The target is an acyl carrier protein from Actinomycetota.

Target sequence: MSDINLTDSTTVLATLTEVIEEIAGPRSVAITREAAFDADLGLDSLTMVEIIVVAEERFDIKIPDSAFAEMTTVGEAVDFITESVKAAKASA

Starting nanobody, numbered sequentially along the chain: QVQLQESGGGLVQAGGSLRLSCAVSGSISGIVYIGWYRQAPGKQREFVASILSSGSTNYRDSVKGRFTISRDNAKNTVYLQMNSLKPEDTAVYYCNALKYVPDAPGGWDDYWGQGTQVTVSS

The predicted pose of the binder on its target:
């Protein structure tokens, strides 16, 4: 798939879902916007660091530590990534 | 190059309300995130609420349902409406902005305001 629109939040969710499953394996609950990384998906802080590193590479963005510290749900990460990709394209 | 100016703090009785303002000026293109943090004496600074350029919001659990973050794009101002205030909300409240800057080390510039004192008496 050579023409992925990474400024579309639905596409960002799908891509982030792939990253989560690549790093942590399949989850027992659906990876939805409302899913909490720790409480619902069972992802610990070390696994979250790995997911962030891969996501930064996949989306070609940087995610600051302060934003990472506040992310509790998948939807929060999707929204931040989407806006960051938009900002990156605007500066290119 | 980005300036943040907080206002609206003060002394209020428990159960009362305050609205904080964060006026944003300067080179504001590329700001993705504006957040409110607070710091009580002898404690570490902690996250309170944030709003993204998309309008998406996030809250610390202890303030959910009591605090609301919003933005007025015409005025380049972010608000924190604080209701049902408790003595434990007493702190200096700081506004923070993250600006995406691909050429910077780390890719982001981080800006802070000077803080505004909120004091909640029992």
């Amino acid at each position: 798939m050579s023409d992925i629109n990474l400024t579309d939040s639905t596409t960002v969710l799908a891509t982030l879902t792939e990253v989560i499953e690549e790093i942590a394996g399949p989850r027992s609950v659906a990876i939805t916007r409302e899913a909490a990384f720790d409480a619902d998906l069972g992802l610990d802080s070390l696994t979250m660091v790995e997911i962030i590193v891969v996501a930064e590479e996949r989306f070609d963005i940087k995610i600051p530590d302060s934003a990472f510290a506040e992310m509790t749900t998948v939807g929060e990460a999707v929204d931040f990534i989407t806006e960051s990709v938009k900002a990156a394209k605007a500066s290119a | 190059q980005v300036q943040l100016q907080e206002s609206g703090g003060g002394l209020v009785q428990a159960g009362g309300s305050l609205r904080l303002s964060c006026a944003v000026s300067g080179s504001i293109s590329g700001i993705v995130y504006i957040g409110w943090y607070r710091q009580a004496p002898g404690k570490q600074r902690e996250f309170v609420a944030s709003i993204l350029s998309s309008g998406s919001t996030n809250y610390r659990d202890s303030v959910k349902g009591r605090f609301t973050i919003s933005r007025d794009n015409a005025k380049n101002t972010v608000y924190l409406q604080m209701n049902s205030l408790k003595p434990e909300d007493t702190a200096v409240y700081y506004c923070n902005a993250l600006k995406y800057v691909p050429d910077a080390p780390g890719g982001w510039d981080d800006y802070w305001g000077q803080g505004t004192q909120v004091t909640v008496s029992s």

All the structures here are computed, and each statement about binding is a prediction drawn from the modelled interface, not a measurement.

The first trial mutates the nanobody in and around CDR2 with p.Ser50Gly, p.Ser56Asp and p.Asn58Pro, and is predicted to impair binding. In the starting design, our baseline, Ser50 hydrogen-bonds to target Glu70, Ser56 to target Asp79, and Asn58 to the Glu70 backbone. The variant has no reliable placement on the target. Plausibly it gives up too many donors while setting one aspartate against another.

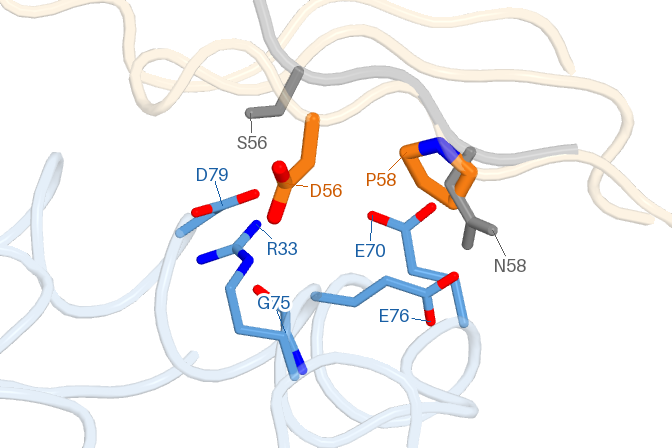
p.Ser56Asp and p.Asn58Pro overlaid on the baseline pose near target Glu70, Glu76 and Asp79, with old side chains gray, new ones orange and target residues blue. Each close-up shows one of several predicted models, with close polar atoms joined by dashes; the description keeps to bonds found in a majority of the models.

In CDR3, p.Tyr100Pro, p.Ala104Ser and p.Gly106Arg together are also predicted to impair binding. Tyr100 normally rests on target Ala87 and Ala88, Gly106 grazes target Lys62, and Ala104 has no regular partner. The variant's pose is uncertain. Proline could both shrink the packing surface and bend the loop, but the mutations cannot be separated here.

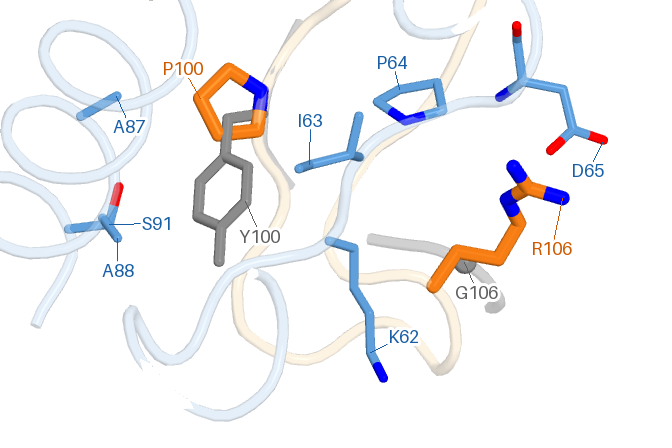
p.Tyr100Pro and p.Gly106Arg with target Lys62, Ala87 and Ala88.

With p.Gly30Ser alone, in CDR1, predicted binding is essentially unchanged. The glycine makes no lasting contact and the serine only brushes target Ser91, probably too little to matter. The baseline keeps Gly30.

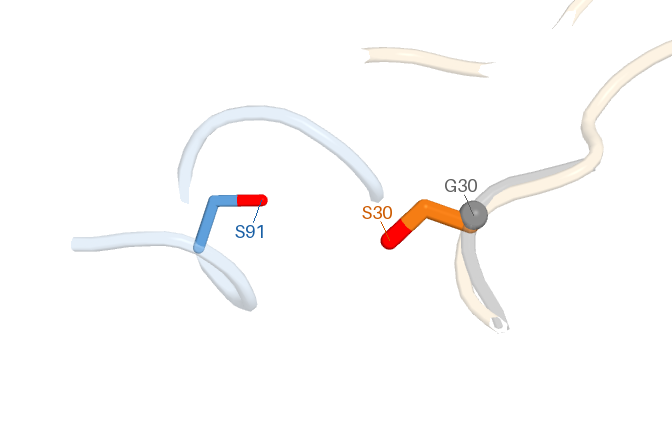
p.Gly30Ser beside target Ser91.

The next trial combines p.Tyr33Ser, p.Ser50Asn and p.Ala104Leu, and is expected to impair binding. Tyr33 in CDR1 lies against target Glu70 and Phe80, with Ser50 bonding to the same glutamate. The model cannot settle on a complex for the variant. Serine would cover far less than the aromatic ring, and asparagine may not fit where Ser50 does.

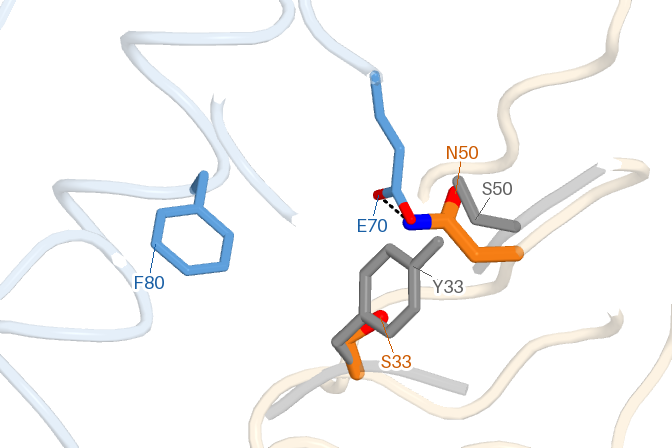
p.Tyr33Ser and p.Ser50Asn with target Glu70 and Phe80.

Combining p.Leu52Tyr, p.Leu98Gly and p.Gly106Phe likewise impairs predicted binding. Leu52 in CDR2 sits against target Asp79 and Phe80, and Leu98 in CDR3 against target Pro64. No dependable pose emerges, so I can only suggest that tyrosine crowds one site, glycine empties the other, or phenylalanine disturbs the loop near target Lys62.

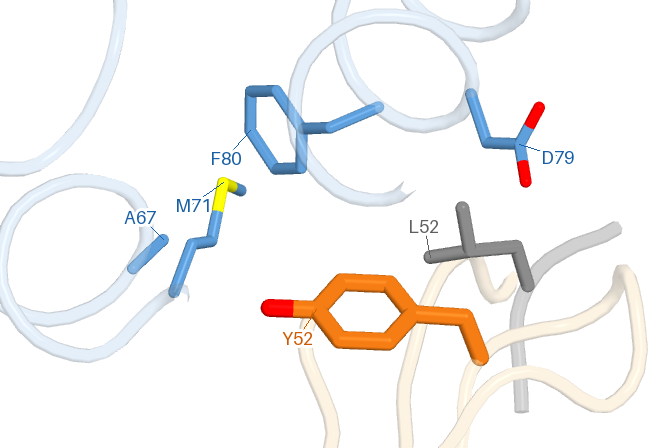
p.Leu52Tyr among target Ala67, Met71, Asp79 and Phe80.

The CDR3 mutations p.Pro102Leu, p.Gly106Pro and p.Gly107Asp are predicted to impair binding as a group. Beforehand, Pro102 leans on target Ser91 and both glycines skim target Lys62; afterwards, the docking is uncertain. Moving a proline and removing both glycines may well change the shapes the loop can adopt.

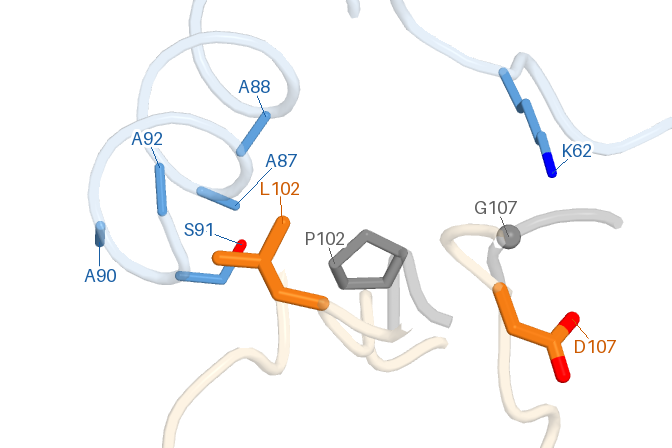
p.Pro102Leu and p.Gly107Asp overlaid on the baseline pose near target Lys62 and Ser91.

Taken singly, p.Gly106Arg is predicted to impair binding. Glycine's light touch on target Lys62 gives way to a complex that cannot be placed with confidence. A long cation beside a lysine, or the loss of glycine's flexibility, could explain it. This mutation may therefore have contributed to the second trial's result.

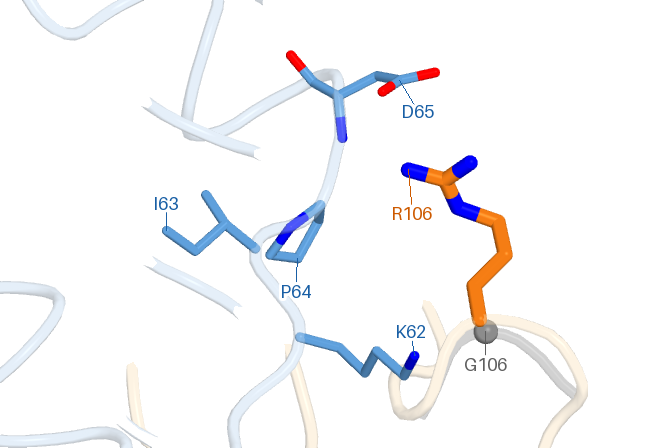
p.Gly106Arg near target Lys62, Ile63, Pro64 and Asp65.

The single mutation p.Asn58Lys, at the end of CDR2, is predicted to improve binding greatly. Asparagine bonds to the target's Glu70 backbone and lies against Glu76. Lysine keeps both interactions, and also packs along Glu70, hydrogen-bonds to target Thr72 and forms a salt bridge with Glu76. Its reach and positive charge seem well matched to this acidic patch, outweighing the loss of nanobody Tyr33's contact with Glu70. This becomes the baseline.

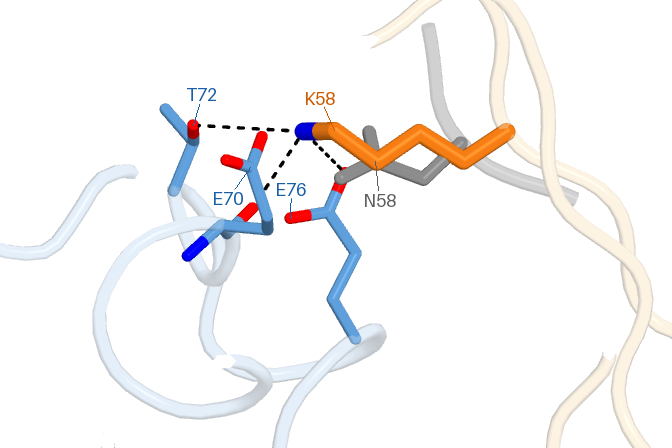
p.Asn58Lys with target Glu70, Thr72 and Glu76.

Adding p.Gly30Arg, p.Tyr100Met and p.Gly107Asp leaves predicted binding about where it was. Whereas Gly30 only grazes target Ala87, arginine hydrogen-bonds to that residue's backbone and to target Ser91. Met100 retains the tyrosine's packing on target Ala87 and Ala88 and extends it to Ser84, while Asp107 stays as marginal to target Lys62 as the glycine. The contacts do not explain why there is no gain, and these mutations are not carried forward.

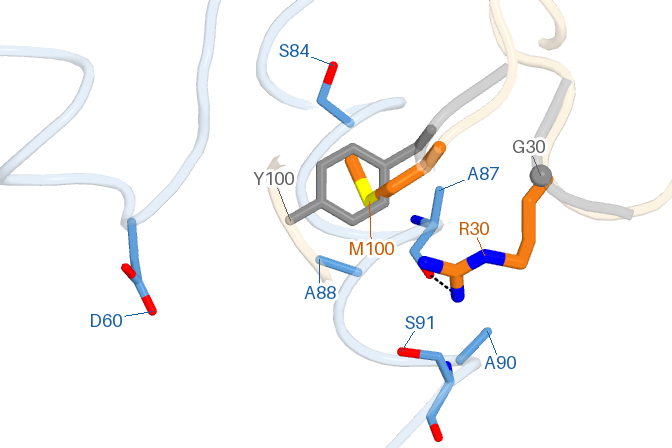
p.Tyr100Met and p.Gly30Arg with target Ser84, Ala87, Ala88 and Ser91.

A trial of p.Tyr33Met, p.Ser54Arg and p.Lys58Ile is predicted to impair binding severely. In the baseline, Tyr33 just reaches target Phe80, Ser54 in CDR2 meets target Glu83 through packing and a backbone hydrogen bond, and Lys58 holds the Glu76 patch. The variant has no trustworthy pose. Isoleucine cannot supply the lysine's polar interactions, making it a likely culprit, though either companion could add to the damage.

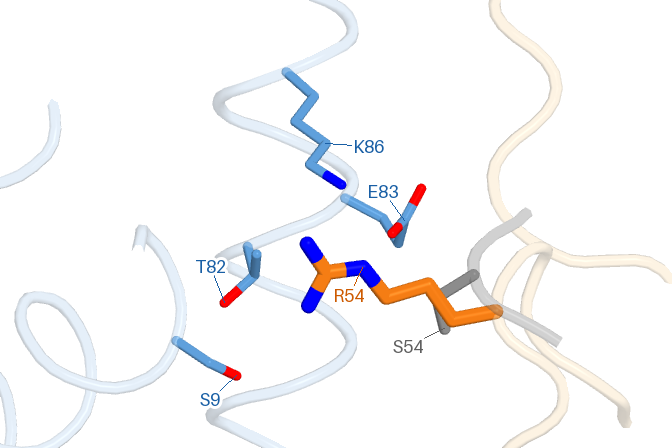
p.Ser54Arg near target Thr82, Glu83 and Lys86.

Together, p.Gly30Ser, p.Val32Ile and p.Ser56Gly sharply impair predicted binding. Val32 in CDR1 nestles against target Phe80 and Glu83, and Ser56 bonds to target Asp79, but the variant cannot be positioned reliably. Since Ser30 made little difference in the starting design, I suspect the extra bulk at 32 or the missing side chain at 56.

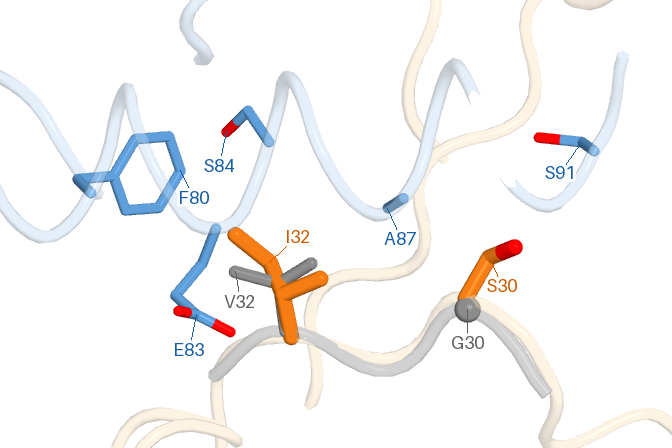
p.Val32Ile and p.Gly30Ser with target Phe80, Glu83, Ala87 and Ser91.

The combination p.Gly30Arg, p.Ser56Ile and p.Tyr100Met is predicted to improve binding. Met100 again spreads across target Ser84, Ala87 and Ala88, as a flexible nonpolar chain can along small helix residues. Arg30 only brushes target Ala87 and Ser91 this time, and Ile56 replaces the hydrogen bond to target Asp79 with packing. None can be credited alone, and all three enter the baseline.

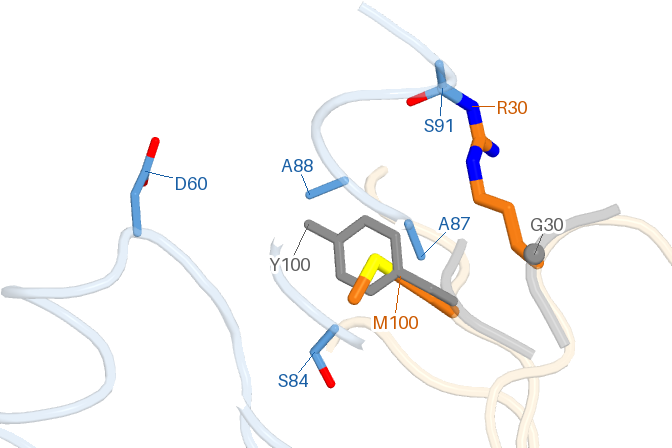
p.Tyr100Met and p.Gly30Arg beside target Ser84, Ala87, Ala88 and Ser91.

On that background, p.Lys58Phe is predicted to impair binding drastically. The lysine bonds to the target's Glu70 backbone and pairs with Glu76; with phenylalanine, no convincing complex forms in the model. A ring with neither charge nor donor is presumably a poor partner for these acidic residues.

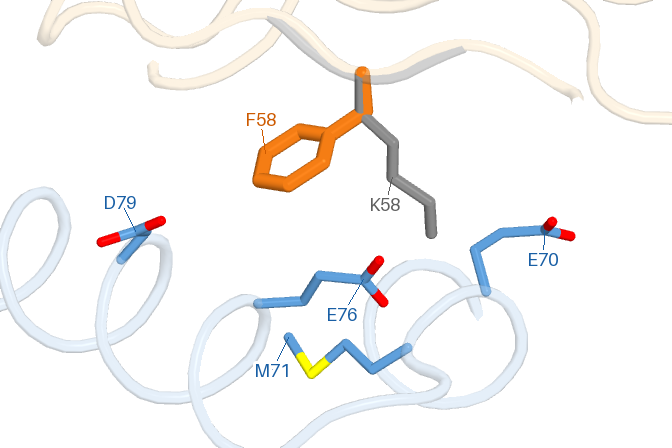
p.Lys58Phe overlaid on the baseline pose near target Glu70, Met71, Glu76 and Asp79.

By itself, p.Gly107Asp is expected to impair binding greatly. One might anticipate a salt bridge to target Lys62, but the aspartate makes only the glancing contact that glycine did. Nanobody Gly106 gains a main-chain hydrogen bond with Lys62, while Val32 comes off target Phe80. That suggests a shift in seating, though these small changes hardly explain so large an effect. The baseline stands.

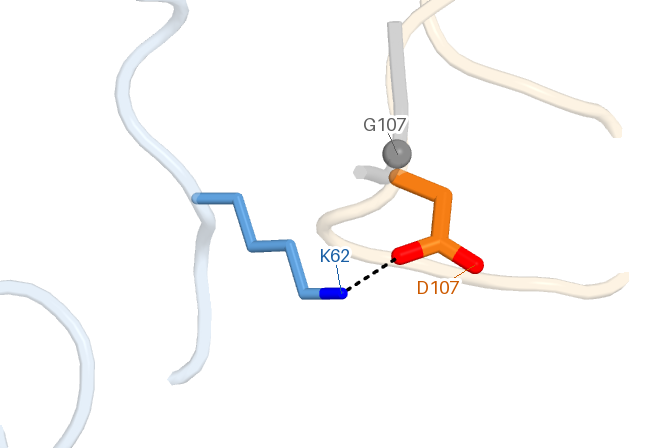
p.Gly107Asp beside target Lys62.

The next trial brings p.Ile56Ser, p.Asp103Gly and p.Gly107Asp together, and is predicted to improve binding. Ser56 recovers its hydrogen bond to target Asp79, Asp107 now packs against target Lys62, and Gly103 comes lightly against target Asp60, where Asp103 had no stable contact. Elsewhere, Tyr33 settles onto target Phe80 and Lys58 regains its Glu70 packing and Thr72 bond, although Val32 leaves Phe80 and Ser54 loses its backbone bond to target Glu83.

This variant becomes the baseline. It differs only by p.Asp103Gly from the earlier one carrying Arg30, Met100 and Asp107, which brought no gain. I infer that removing this carboxylate, or adding flexibility, lets CDR3 approach target Asp60, and that the value of Asp107 depends on its surroundings.

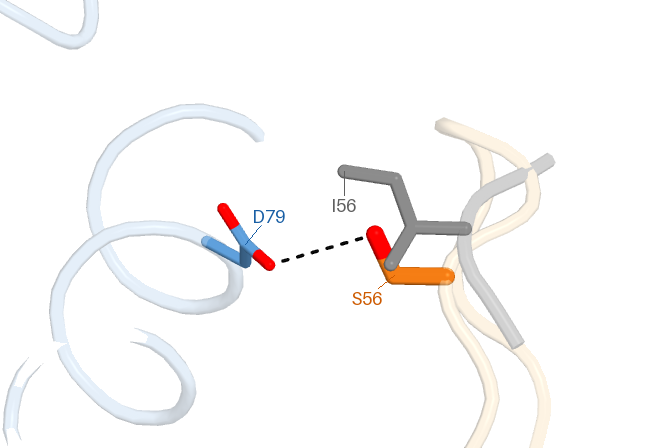
p.Ile56Ser beside target Asp79.

The mutation p.Arg30Gln strongly impairs predicted binding. Glutamine lies against target Ala87 just as arginine does, so the local contact does not explain it. The losses are in CDR3: Met100 leaves target Ile61, Pro105 leaves target Asp60, and Gly106 loses its main-chain bond to Asp60. Arginine may support this loop arrangement indirectly, or its charge may help against an acidic target. The baseline keeps Arg30.

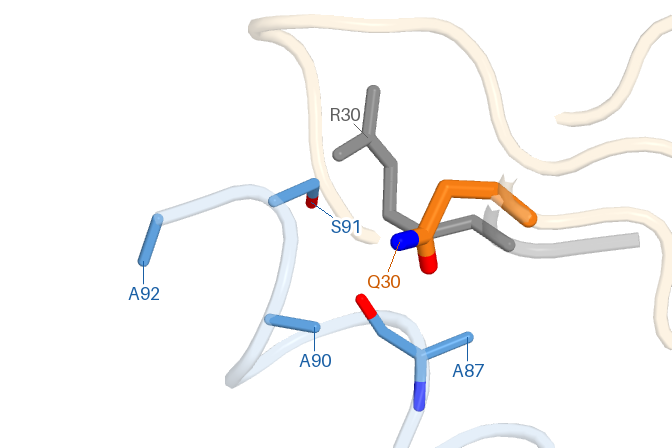
p.Arg30Gln with target Ala87, Ala90, Ser91 and Ala92.

With p.Arg30Ser, p.Val32Ile and p.Ala104Ser, the prediction is again for greatly impaired binding. In the baseline these positions meet target Ala87, Glu83 and, faintly, Asp60, respectively; the variant's placement is unresolved. Losing the arginine might suffice, given the previous trial. Ile32 has also appeared before in a variant without a clear pose, but never on its own.

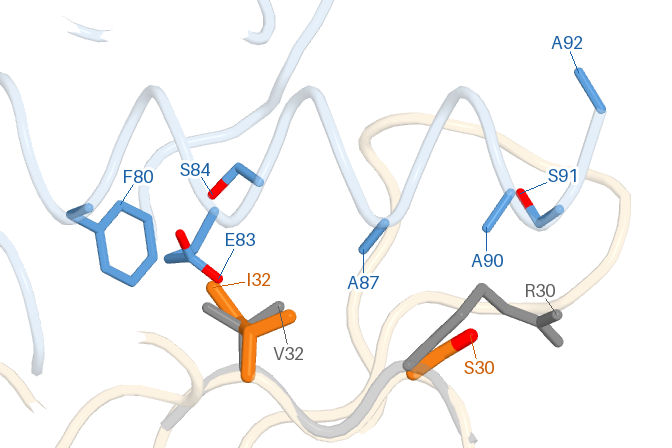
p.Val32Ile and p.Arg30Ser with target Phe80, Glu83, Ala87 and Ser91.

The set p.Arg30Gly, p.Lys58Asn and p.Gly106His is predicted to impair binding heavily. Gly30 loses touch with the target. Asn58 hydrogen-bonds to target Glu70 and still lies on Glu76, but lacks the salt bridge and the Thr72 bond. His106 bonds to target Asp60 and packs on Asp60 and Ile61, replacing glycine's main-chain pairing with Asp60 and Lys62. Meanwhile Met100 leaves Ile61, and Pro105 moves from Asp60 and Ile61 to target Ala88. The new contacts apparently cannot offset this rearrangement and the removal of both positive charges, so the baseline is retained.

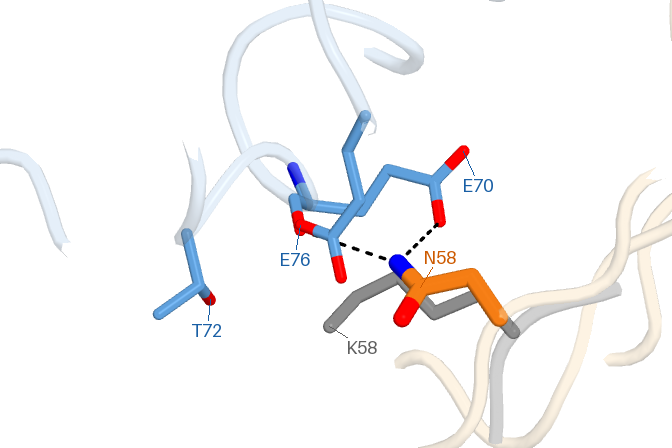
p.Lys58Asn with target Glu70, Thr72 and Glu76.

The best design overall carries p.Gly30Arg, p.Asn58Lys, p.Tyr100Met, p.Asp103Gly and p.Gly107Asp. Its interface is modelled with confidence, and it is predicted to bind far better than the starting nanobody.

Final sequence: QVQLQESGGGLVQAGGSLRLSCAVSGSISRIVYIGWYRQAPGKQREFVASILSSGSTKYRDSVKGRFTISRDNAKNTVYLQMNSLKPEDTAVYYCNALKMVPGAPGDWDDYWGQGTQVTVSS

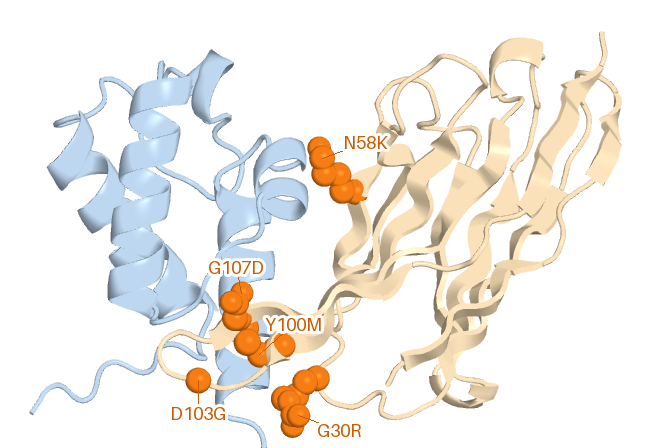
The final complex, with the target pale blue, the nanobody pale orange and side chains that differ from the start as orange spheres.

For this target, the predictions most clearly favor a long, positively charged donor at nanobody position 58, where lysine engages target Glu70, Thr72 and Glu76. They also favor arginine at 30, beside target Ala87, once the final CDR3 is in place. Along the target helix from Asp79 to Ala88, the favored design uses small hydroxyl side chains at 53 and 56 to bond to Glu83 and Asp79, although isoleucine can serve at 56. Nanobody Tyr33, Leu52 and Trp108 cover target Phe80, Val32 and Ser54 rest on Glu83, framework Phe47 meets Glu70, and flexible Met100 spans Ile61, Ser84, Ala87 and Ala88.

Against the target segment from Asp60 to Pro64, the predictions favor a close-fitting CDR3, with glycine at 103, Pro105 packing on the target, Gly106 pairing backbone to backbone, and Trp108 lying over Lys62 and Pro64. Asp107 is favored only alongside Gly103 and Ser56. The things to avoid are nonpolar residues at 58, removal of the charges at 58 and 30, and bulky replacements for Gly106. New CDR3 prolines and changes at 32, 33, 50 and 52 also fare poorly in the predictions, but were tried only in combination, so the case against each is weaker.